Researcher: The target is a bacterial DUF4240 domain-containing protein.

Target sequence: MPSPLMDKAQFWQLIEASKNKKSDCQKQAAKLEKLLDKLSADEILGFENIFTSLLSESYRWDLWAVAYIVNGGCSDDGFEYFRYWLIAQGQTYFEAAIQNPERAADAARFEEAECEEIRYATCEPYQSKTGTPIDEVSDGLNYPAEPMGQPWNEEDLEALFPRLWKKFE

Starting minibinder: SVRARYLAAIARMQRLLANAQSDTRQGRGADRELRKLIRRFRRLVQGPRADTLSGQLQQRRLFQHIQRADQRFQFQQALYRARNQ

Structure prediction before any mutation:
């Protein structure tokens, strides 16, 4: 039986260790890549699979509404980058946002709650250790057809999140 | 090359963006998203990771997102023209 790949506590320890005071996404992704390069291929795959599970857990209409407000519009691709950013903030922040979607906006600055680069931090470390691209072996991102929860239209957002709407225009 | 094809398509999109007009949140959002994605793509291809596996994967996925953002942008520009004839 293979060893456990990674547990969530280890995952969040790596996210925390990668953070920087300026919340610079590119620097965080580069630091995370260095941290992951010190791990085994199985641990890197475990990290990838947990990241994917958190992306699925946060695939919710209410979080998309917050992303839309914070970033001044938000396509489904933009919502993916928002959820990368949300995970990048760390366990306490992520879990607070899961329990109350307005909390996802607490550290957000207009149009800056996105972090595409962090999603790719596993790629070079995994390939260098195995010779195989990680996307060929990971669980993959299996989105359901629709986000969880109640769909909204743009005209509904001010009534749904009046405080956030006023704060971000 | 594949990257050269991406950059040629992006240059066309940028020429159209230069004349963009919007009078709705959806139109402004589509404009902003496309511009933001193009800036990211250009930083990526000019940066040190452009020829790494992760950089090449990111270029491919980001260009797919750019193409979808461009479609949304073009749709909003068509709506703007129809509203302002």
């Amino acid at each position: 039986m293979p060893s456990p790949l990674m547990d969530k506590a280890q995952f969040w320890q790596l996210i925390e260790a990668s953070k920087n005071k300026k919340s610079d996404c590119q620097k965080q992704a580069a630091k995370l890549e260095k941290l992951l390069d010190k791990l085994s291929a199985d641990e890197i795959l475990g990290f990838e699979n947990i990241f994917t599970s958190l992306l699925s857990e946060s695939y919710r209409w209410d979080l998309w509404a917050v992303a839309y407000i914070v970033n001044g519009g938000c396509s489904d691709d933009g919502f993916e980058y928002f959820r990368y950013w949300l995970i990048a903030q760390g366990q306490t922040y992520f879990e607070a946002a899961i329990q109350n979607p307005e909390r996802a906006a607490d550290a957000a600055r207009f149009e800056e709650a996105e972090c595409e680069e962090i999603r790719y931090a596993t790629c070079e470390p995994y390939q260098s250790k195995t010779g195989t691209p990680i996307d060929e072996v990971s669980d993959g991102l299996n989105y359901p057809a629709e986000p969880m929860g109640q769909p909204w239209n743009e005209e509904d957002l001010e009534a749904l999140f009046p405080r956030l709407w006023k704060k971000f225009e | 090359s594949v990257r050269a094809r991406y950059l040629a398509a992006i240059a066309r999109m940028q020429r159209l963006l230069a004349n963009a007009q919007s009078d709705t949140r959806q139109g402004r959002g589509a404009d902003r998203e496309l511009r933001k994605l193009i800036r990211r793509f250009r930083r990526l291809v000019q940066g040190p990771r452009a020829d790494t596996l992760s950089g090449q994967l990111q270029q491919r996925r980001l260009f797919q997102h750019i193409q979808r953002a461009d479609q949304r942008f073009q749709f909003q520009q068509a709506l703007y023209r129809a509203r302002n004839q």

Modeller: All structures and outcomes here are a model's predictions, plausible but untested by experiment.

Researcher: Take E33Q/K36A, in the binder's second helix. E33 hydrogen-bonds to target S75, while K36 forms a salt bridge with target E114 and a hydrogen bond to the E111 backbone.

Modeller: This variant is expected to be a much weaker binder, with no reliable placement on the target. Alanine cannot pair with E114, which may matter, but either edit could be responsible.

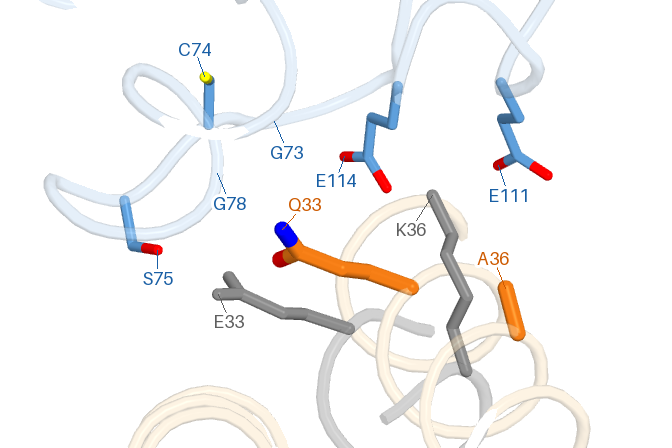
E33Q/K36A near target S75, E111 and E114, with old side chains gray, new ones orange and target residues blue. In every panel, a dashed line is a polar contact in that particular model; the text counts only contacts that most of the models share.

Researcher: What about G29N in the same helix? The glycine only grazes target G72.

Modeller: It is predicted to boost binding and becomes the current lead. Asparagine hydrogen-bonds to target Y68, and binder Q58 gains a hydrogen bond to target E116, though a few other contacts fade. A side chain here probably reaches surface that glycine leaves unused.

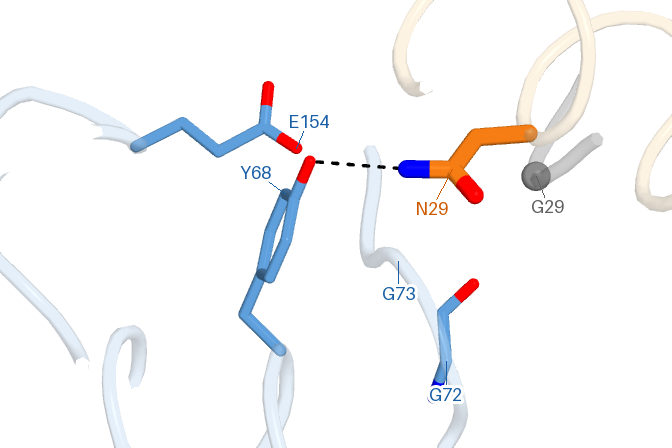
G29N with target Y68, G72, G73 and E154.

Researcher: And K36M/R72E? K36 pairs with target E114, and R72, in the third helix, hydrogen-bonds to target S75.

Modeller: Together they are predicted to diminish binding sharply, leaving no trustworthy complex. Both remove positive charge facing an acidic target, a plausible cause.

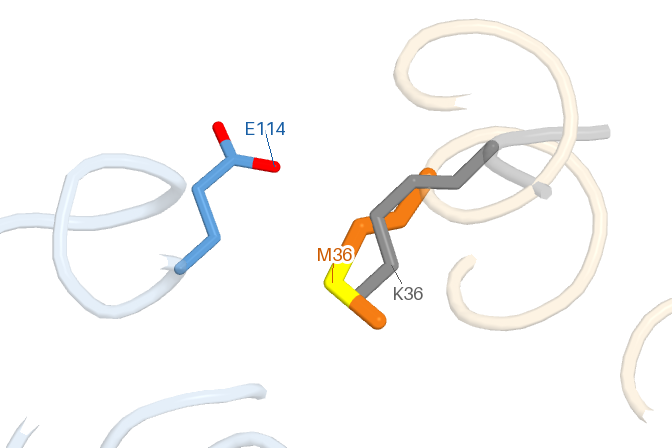
K36M beside target E114.

Researcher: In E33D/Q58K, E33 starts out bonded to target S75. Q58, in the third helix, hydrogen-bonds to target E116 and rests against Y120.

Modeller: A far weaker binder is expected. The model cannot settle on an arrangement, so there are no contacts to explain the loss or apportion it.

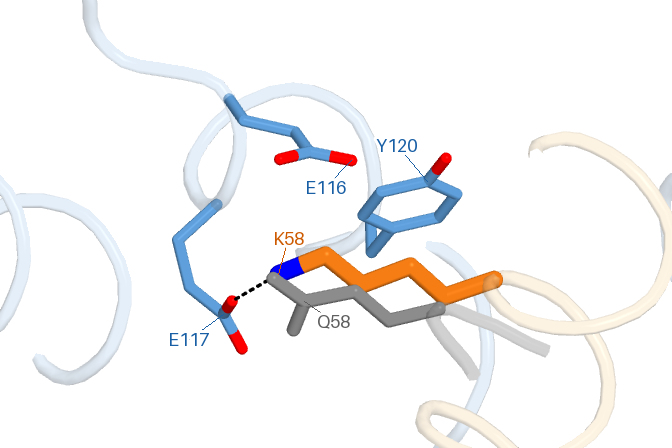
Q58K with target E116, E117 and Y120.

Researcher: How does E33V/R68Q fare? E33 has its bond to target S75, and third-helix R68 forms a salt bridge with target D77.

Modeller: It is predicted to diminish binding greatly, again without a dependable placement. Valine's side chain cannot hydrogen-bond and glutamine has no charge, so two polar links are probably lost at once.

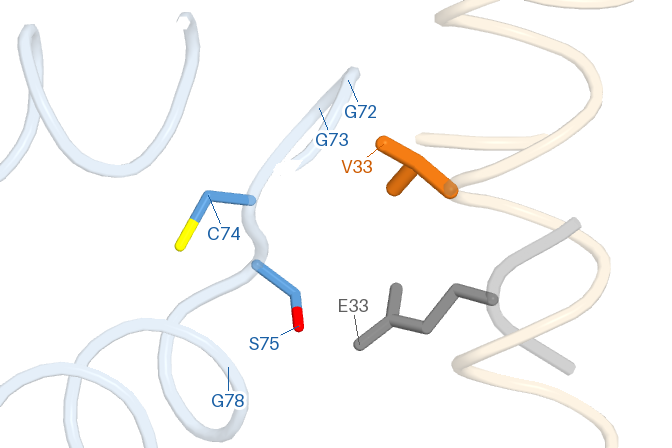
E33V near target G72 through S75 and G78.

Researcher: Consider N29F/L53V. N29 bonds to target Y68. L53, early in the third helix, lies against target E124 and Q127, with a backbone hydrogen bond to E124.

Modeller: This is expected to be a stronger binder, and both edits enter the current lead. Phenylalanine trades the Y68 bond for packing on target G73 and C74, while valine keeps leucine's contacts. The ring may help by covering that loop, though its share is not isolated.

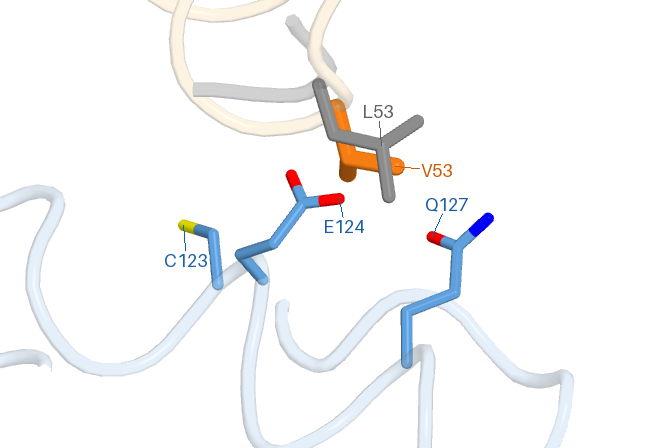
L53V with target C123, E124 and Q127.

Researcher: What happens with V53T/R60H? V53 sits against target E124 and Q127, and R60 just brushes target D135.

Modeller: The pair is predicted to diminish binding. Threonine keeps the backbone bond to E124 but loses the packing, and histidine finds no lasting partner. Position 53 may prefer a nonpolar side chain.

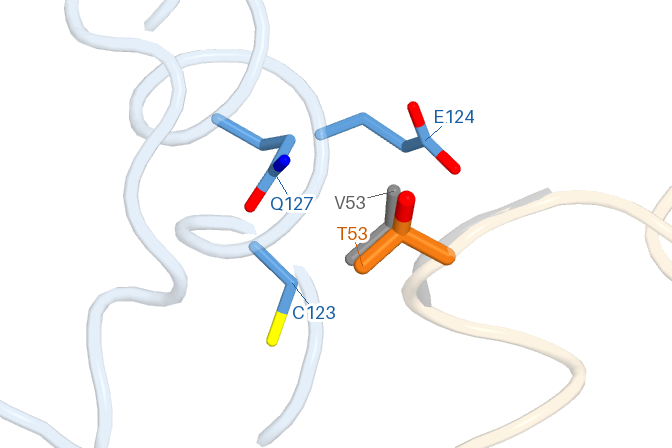
V53T with target C123, E124 and Q127.

Researcher: Now K36H/H65I. K36 pairs with target E114, while third-helix H65 both packs against and hydrogen-bonds to target D77 and Y81.

Modeller: Expect a weaker binder. H36 hydrogen-bonds to E114 without the salt bridge, and I65 retains only packing. Mostly neutral histidine is probably a poor substitute for lysine, although isoleucine could contribute too.

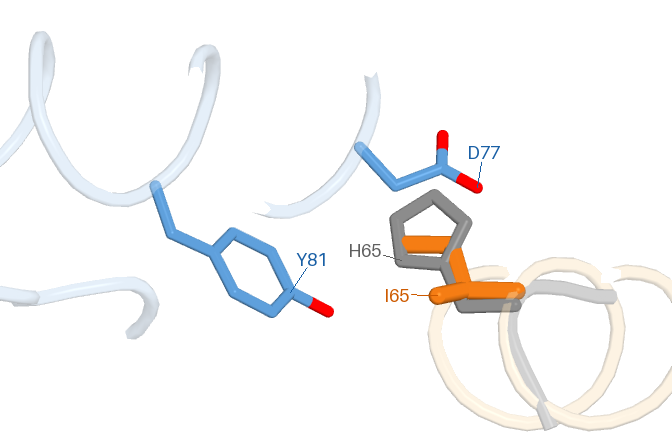
H65I with target D77 and Y81.

Researcher: And Q58R alone? The glutamine bonds to target E116 and lies on Y120.

Modeller: That edit is predicted to boost binding and joins the current lead. Arginine stays on Y120 and forms salt bridges with both target E116 and E117. Its broad guanidinium group probably suits the paired acids. Charge alone may not suffice, given the earlier result with lysine, though that came with E33D.

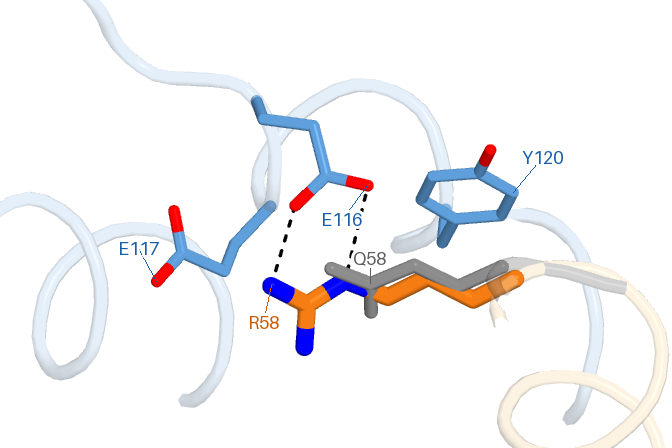
Q58R with target E116, E117 and Y120.

Researcher: What about S54D/R61Y, both in the third helix? S54 touches target C123 and hydrogen-bonds to E124, and R61 leans on target Y120.

Modeller: The variant is expected to be a much weaker binder. Tyrosine still leans on Y120, but aspartate puts a negative charge close to E124. Repulsion there is the likeliest explanation.

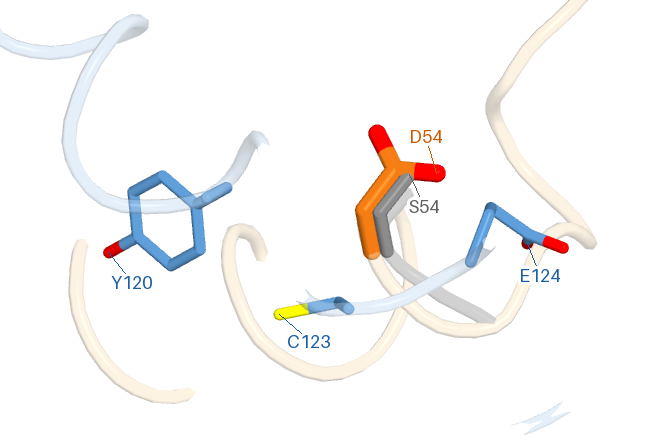
S54D with target Y120, C123 and E124.

Researcher: Take R61D/H65A. R61 rests on target Y120, and H65 has its hydrogen bonds to target D77 and Y81.

Modeller: These are predicted to boost binding, and the current lead takes both. D61 adds a hydrogen bond to Y120, while A65 keeps only packing on D77. Binder V53 gains packing on target C123 and E124 as S54 loses contacts. Smaller side chains may let the helix seat differently, but neither edit can be credited alone.

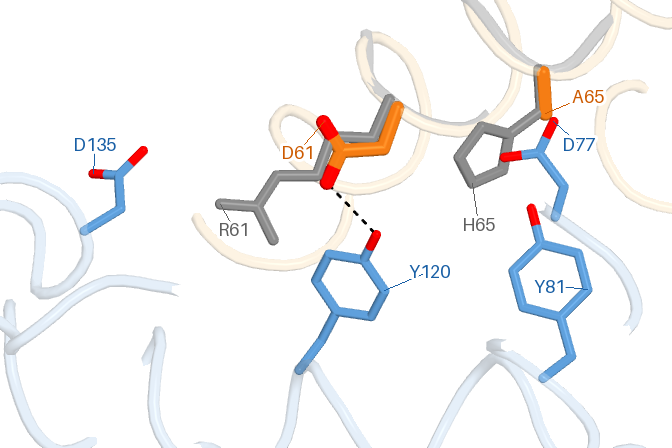
R61D/H65A with target D77, Y81, Y120 and D135.

Researcher: How about R43H/R60K? Second-helix R43 has no consistent partner, and R60 now forms a salt bridge with target D135.

Modeller: Predicted binding is essentially unchanged, so the current lead stays. H43 skims target Q26, and K60 loses the bridge, suggesting that link is dispensable.

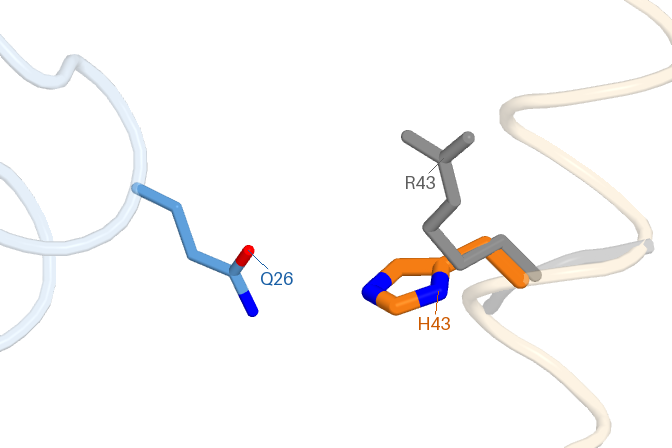
R43H near target Q26.

Researcher: And K36E/A65L? K36 pairs with target E114, and A65 sits against target D77.

Modeller: They are predicted to diminish binding severely, and the binder docks differently. E36 has no stable contact, while L65 lies on target D77 and E80. Charge reversal opposite E114 is a likely cause, though leucine's bulk may add to it.

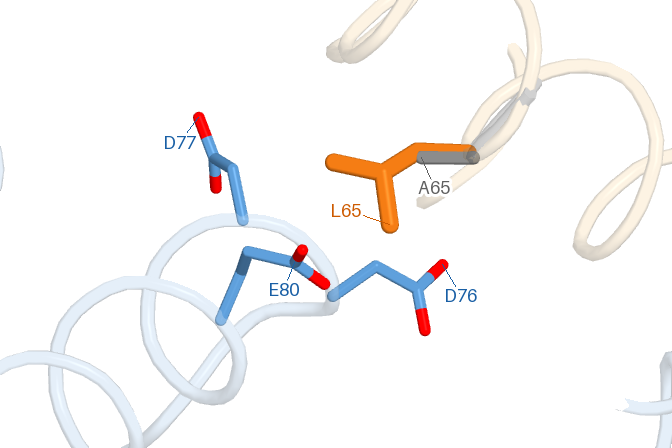
A65L near target D76, D77 and E80, with the old binder laid onto the new pose.

Researcher: What does F29L do? The ring currently covers target G73, C74 and S75.

Modeller: It is expected to bind about as well, and is not adopted. Leucine packs only on G73, while binder Q26 gains a hydrogen bond to target Y68. An aromatic ring seems unnecessary here.

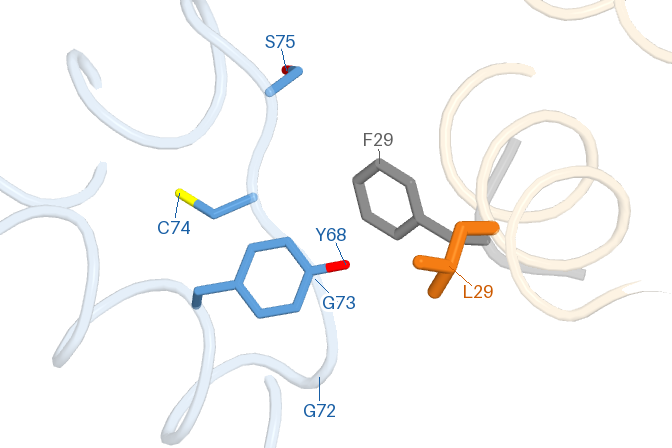
F29L with target Y68 and G72 through S75.

Researcher: Consider V53L/L79A. V53 contacts target C123, E124 and Q127, while L79, late in the third helix, has no regular partner.

Modeller: Little change in binding is predicted, and the current lead stands. Leucine keeps C123, Q127 and the backbone bond to E124, and A79 makes no lasting contact. Either nonpolar residue appears to serve at 53.

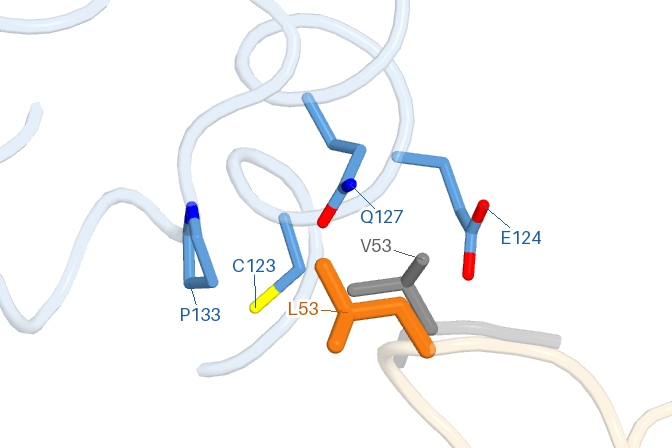
V53L with target C123, E124, Q127 and P133.

Researcher: And R43Q/R58F? R43 lacks a firm contact, while R58 bridges target E116 and E117 and packs on Y120.

Modeller: This is expected to be a weaker binder. Q43 remains unengaged. Phenylalanine packs on all three residues but cannot form salt bridges, and binder R40 loses its bridge to target E114. Packing probably cannot replace the charge pairing.

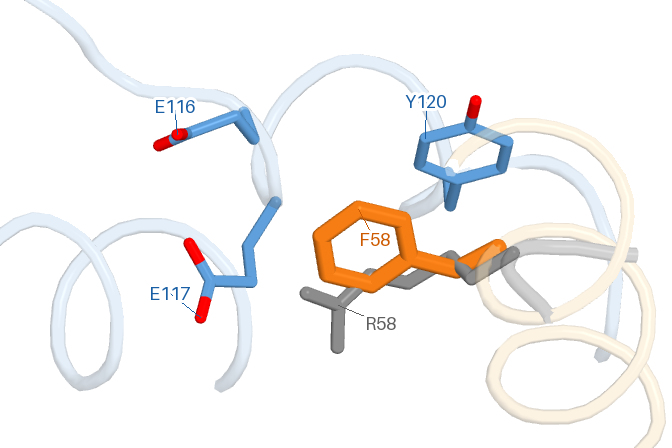
R58F with target E116, E117 and Y120.

Researcher: What of E33D/S54N? Binder E33 bonds to target S75, and S54 now only grazes target Y120, C123 and E124.

Modeller: Predicted binding stays about level, so neither edit is kept. The shorter D33 hardly reaches S75, while N54 hydrogen-bonds to the target's own E33 and the backbone of Y120 and E124. Those gains may offset the loss, or the S75 bond may simply matter little.

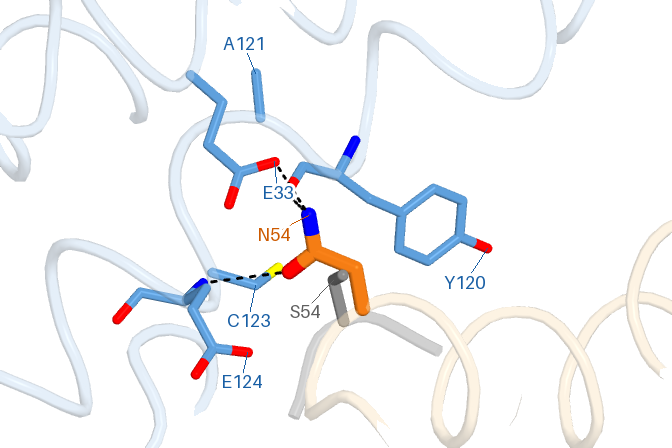
S54N with target E33, Y120, C123 and E124.

Researcher: Which design comes out best overall?

Modeller: The one carrying G29F/L53V/Q58R/R61D/H65A. It has a confidently modelled interface and is expected to be a much stronger binder than the start.

Its sequence is: SVRARYLAAIARMQRLLANAQSDTRQGRFADRELRKLIRRFRRLVQGPRADTVSGQLRQRDLFQAIQRADQRFQFQQALYRARNQ

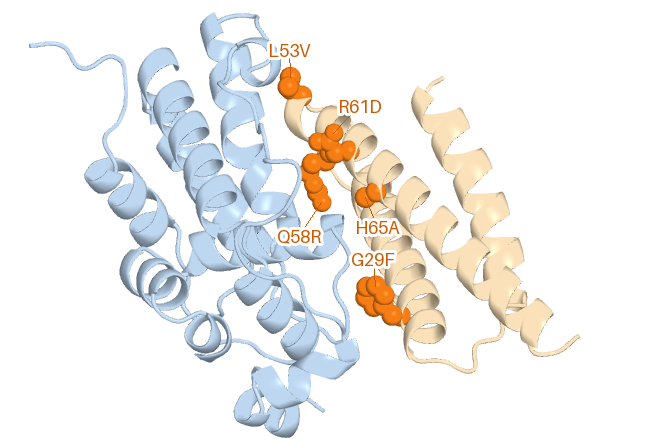
The whole final complex, target pale blue and binder pale orange, with side chains that differ from the start as orange spheres.

Researcher: So what does this target want from a binder?

Modeller: The predictions favor positive side chains facing its acids. Arginine at binder 58, against target E116 and E117, has the clearest support. Lysine at 36 pairs with target E114, and every variant replacing it fares worse, though always alongside another edit. Binder R32, R40 and R68 add bridges to target E111, E114 and D77.

They also favor phenylalanine or leucine at binder 29 over the target's G73 loop, and valine or leucine at 53 against target C123 and Q127. Aspartate at 61, bonding to target Y120, is favored together with alanine at 65. Binder positions 43, 60 and 79 look more forgiving.

The changes to avoid, judging from paired edits, are acids at binder 36 or 54, loss of charge at 58, a polar residue at 53, and possibly bulky nonpolar residues at 65 or neutral ones at 33.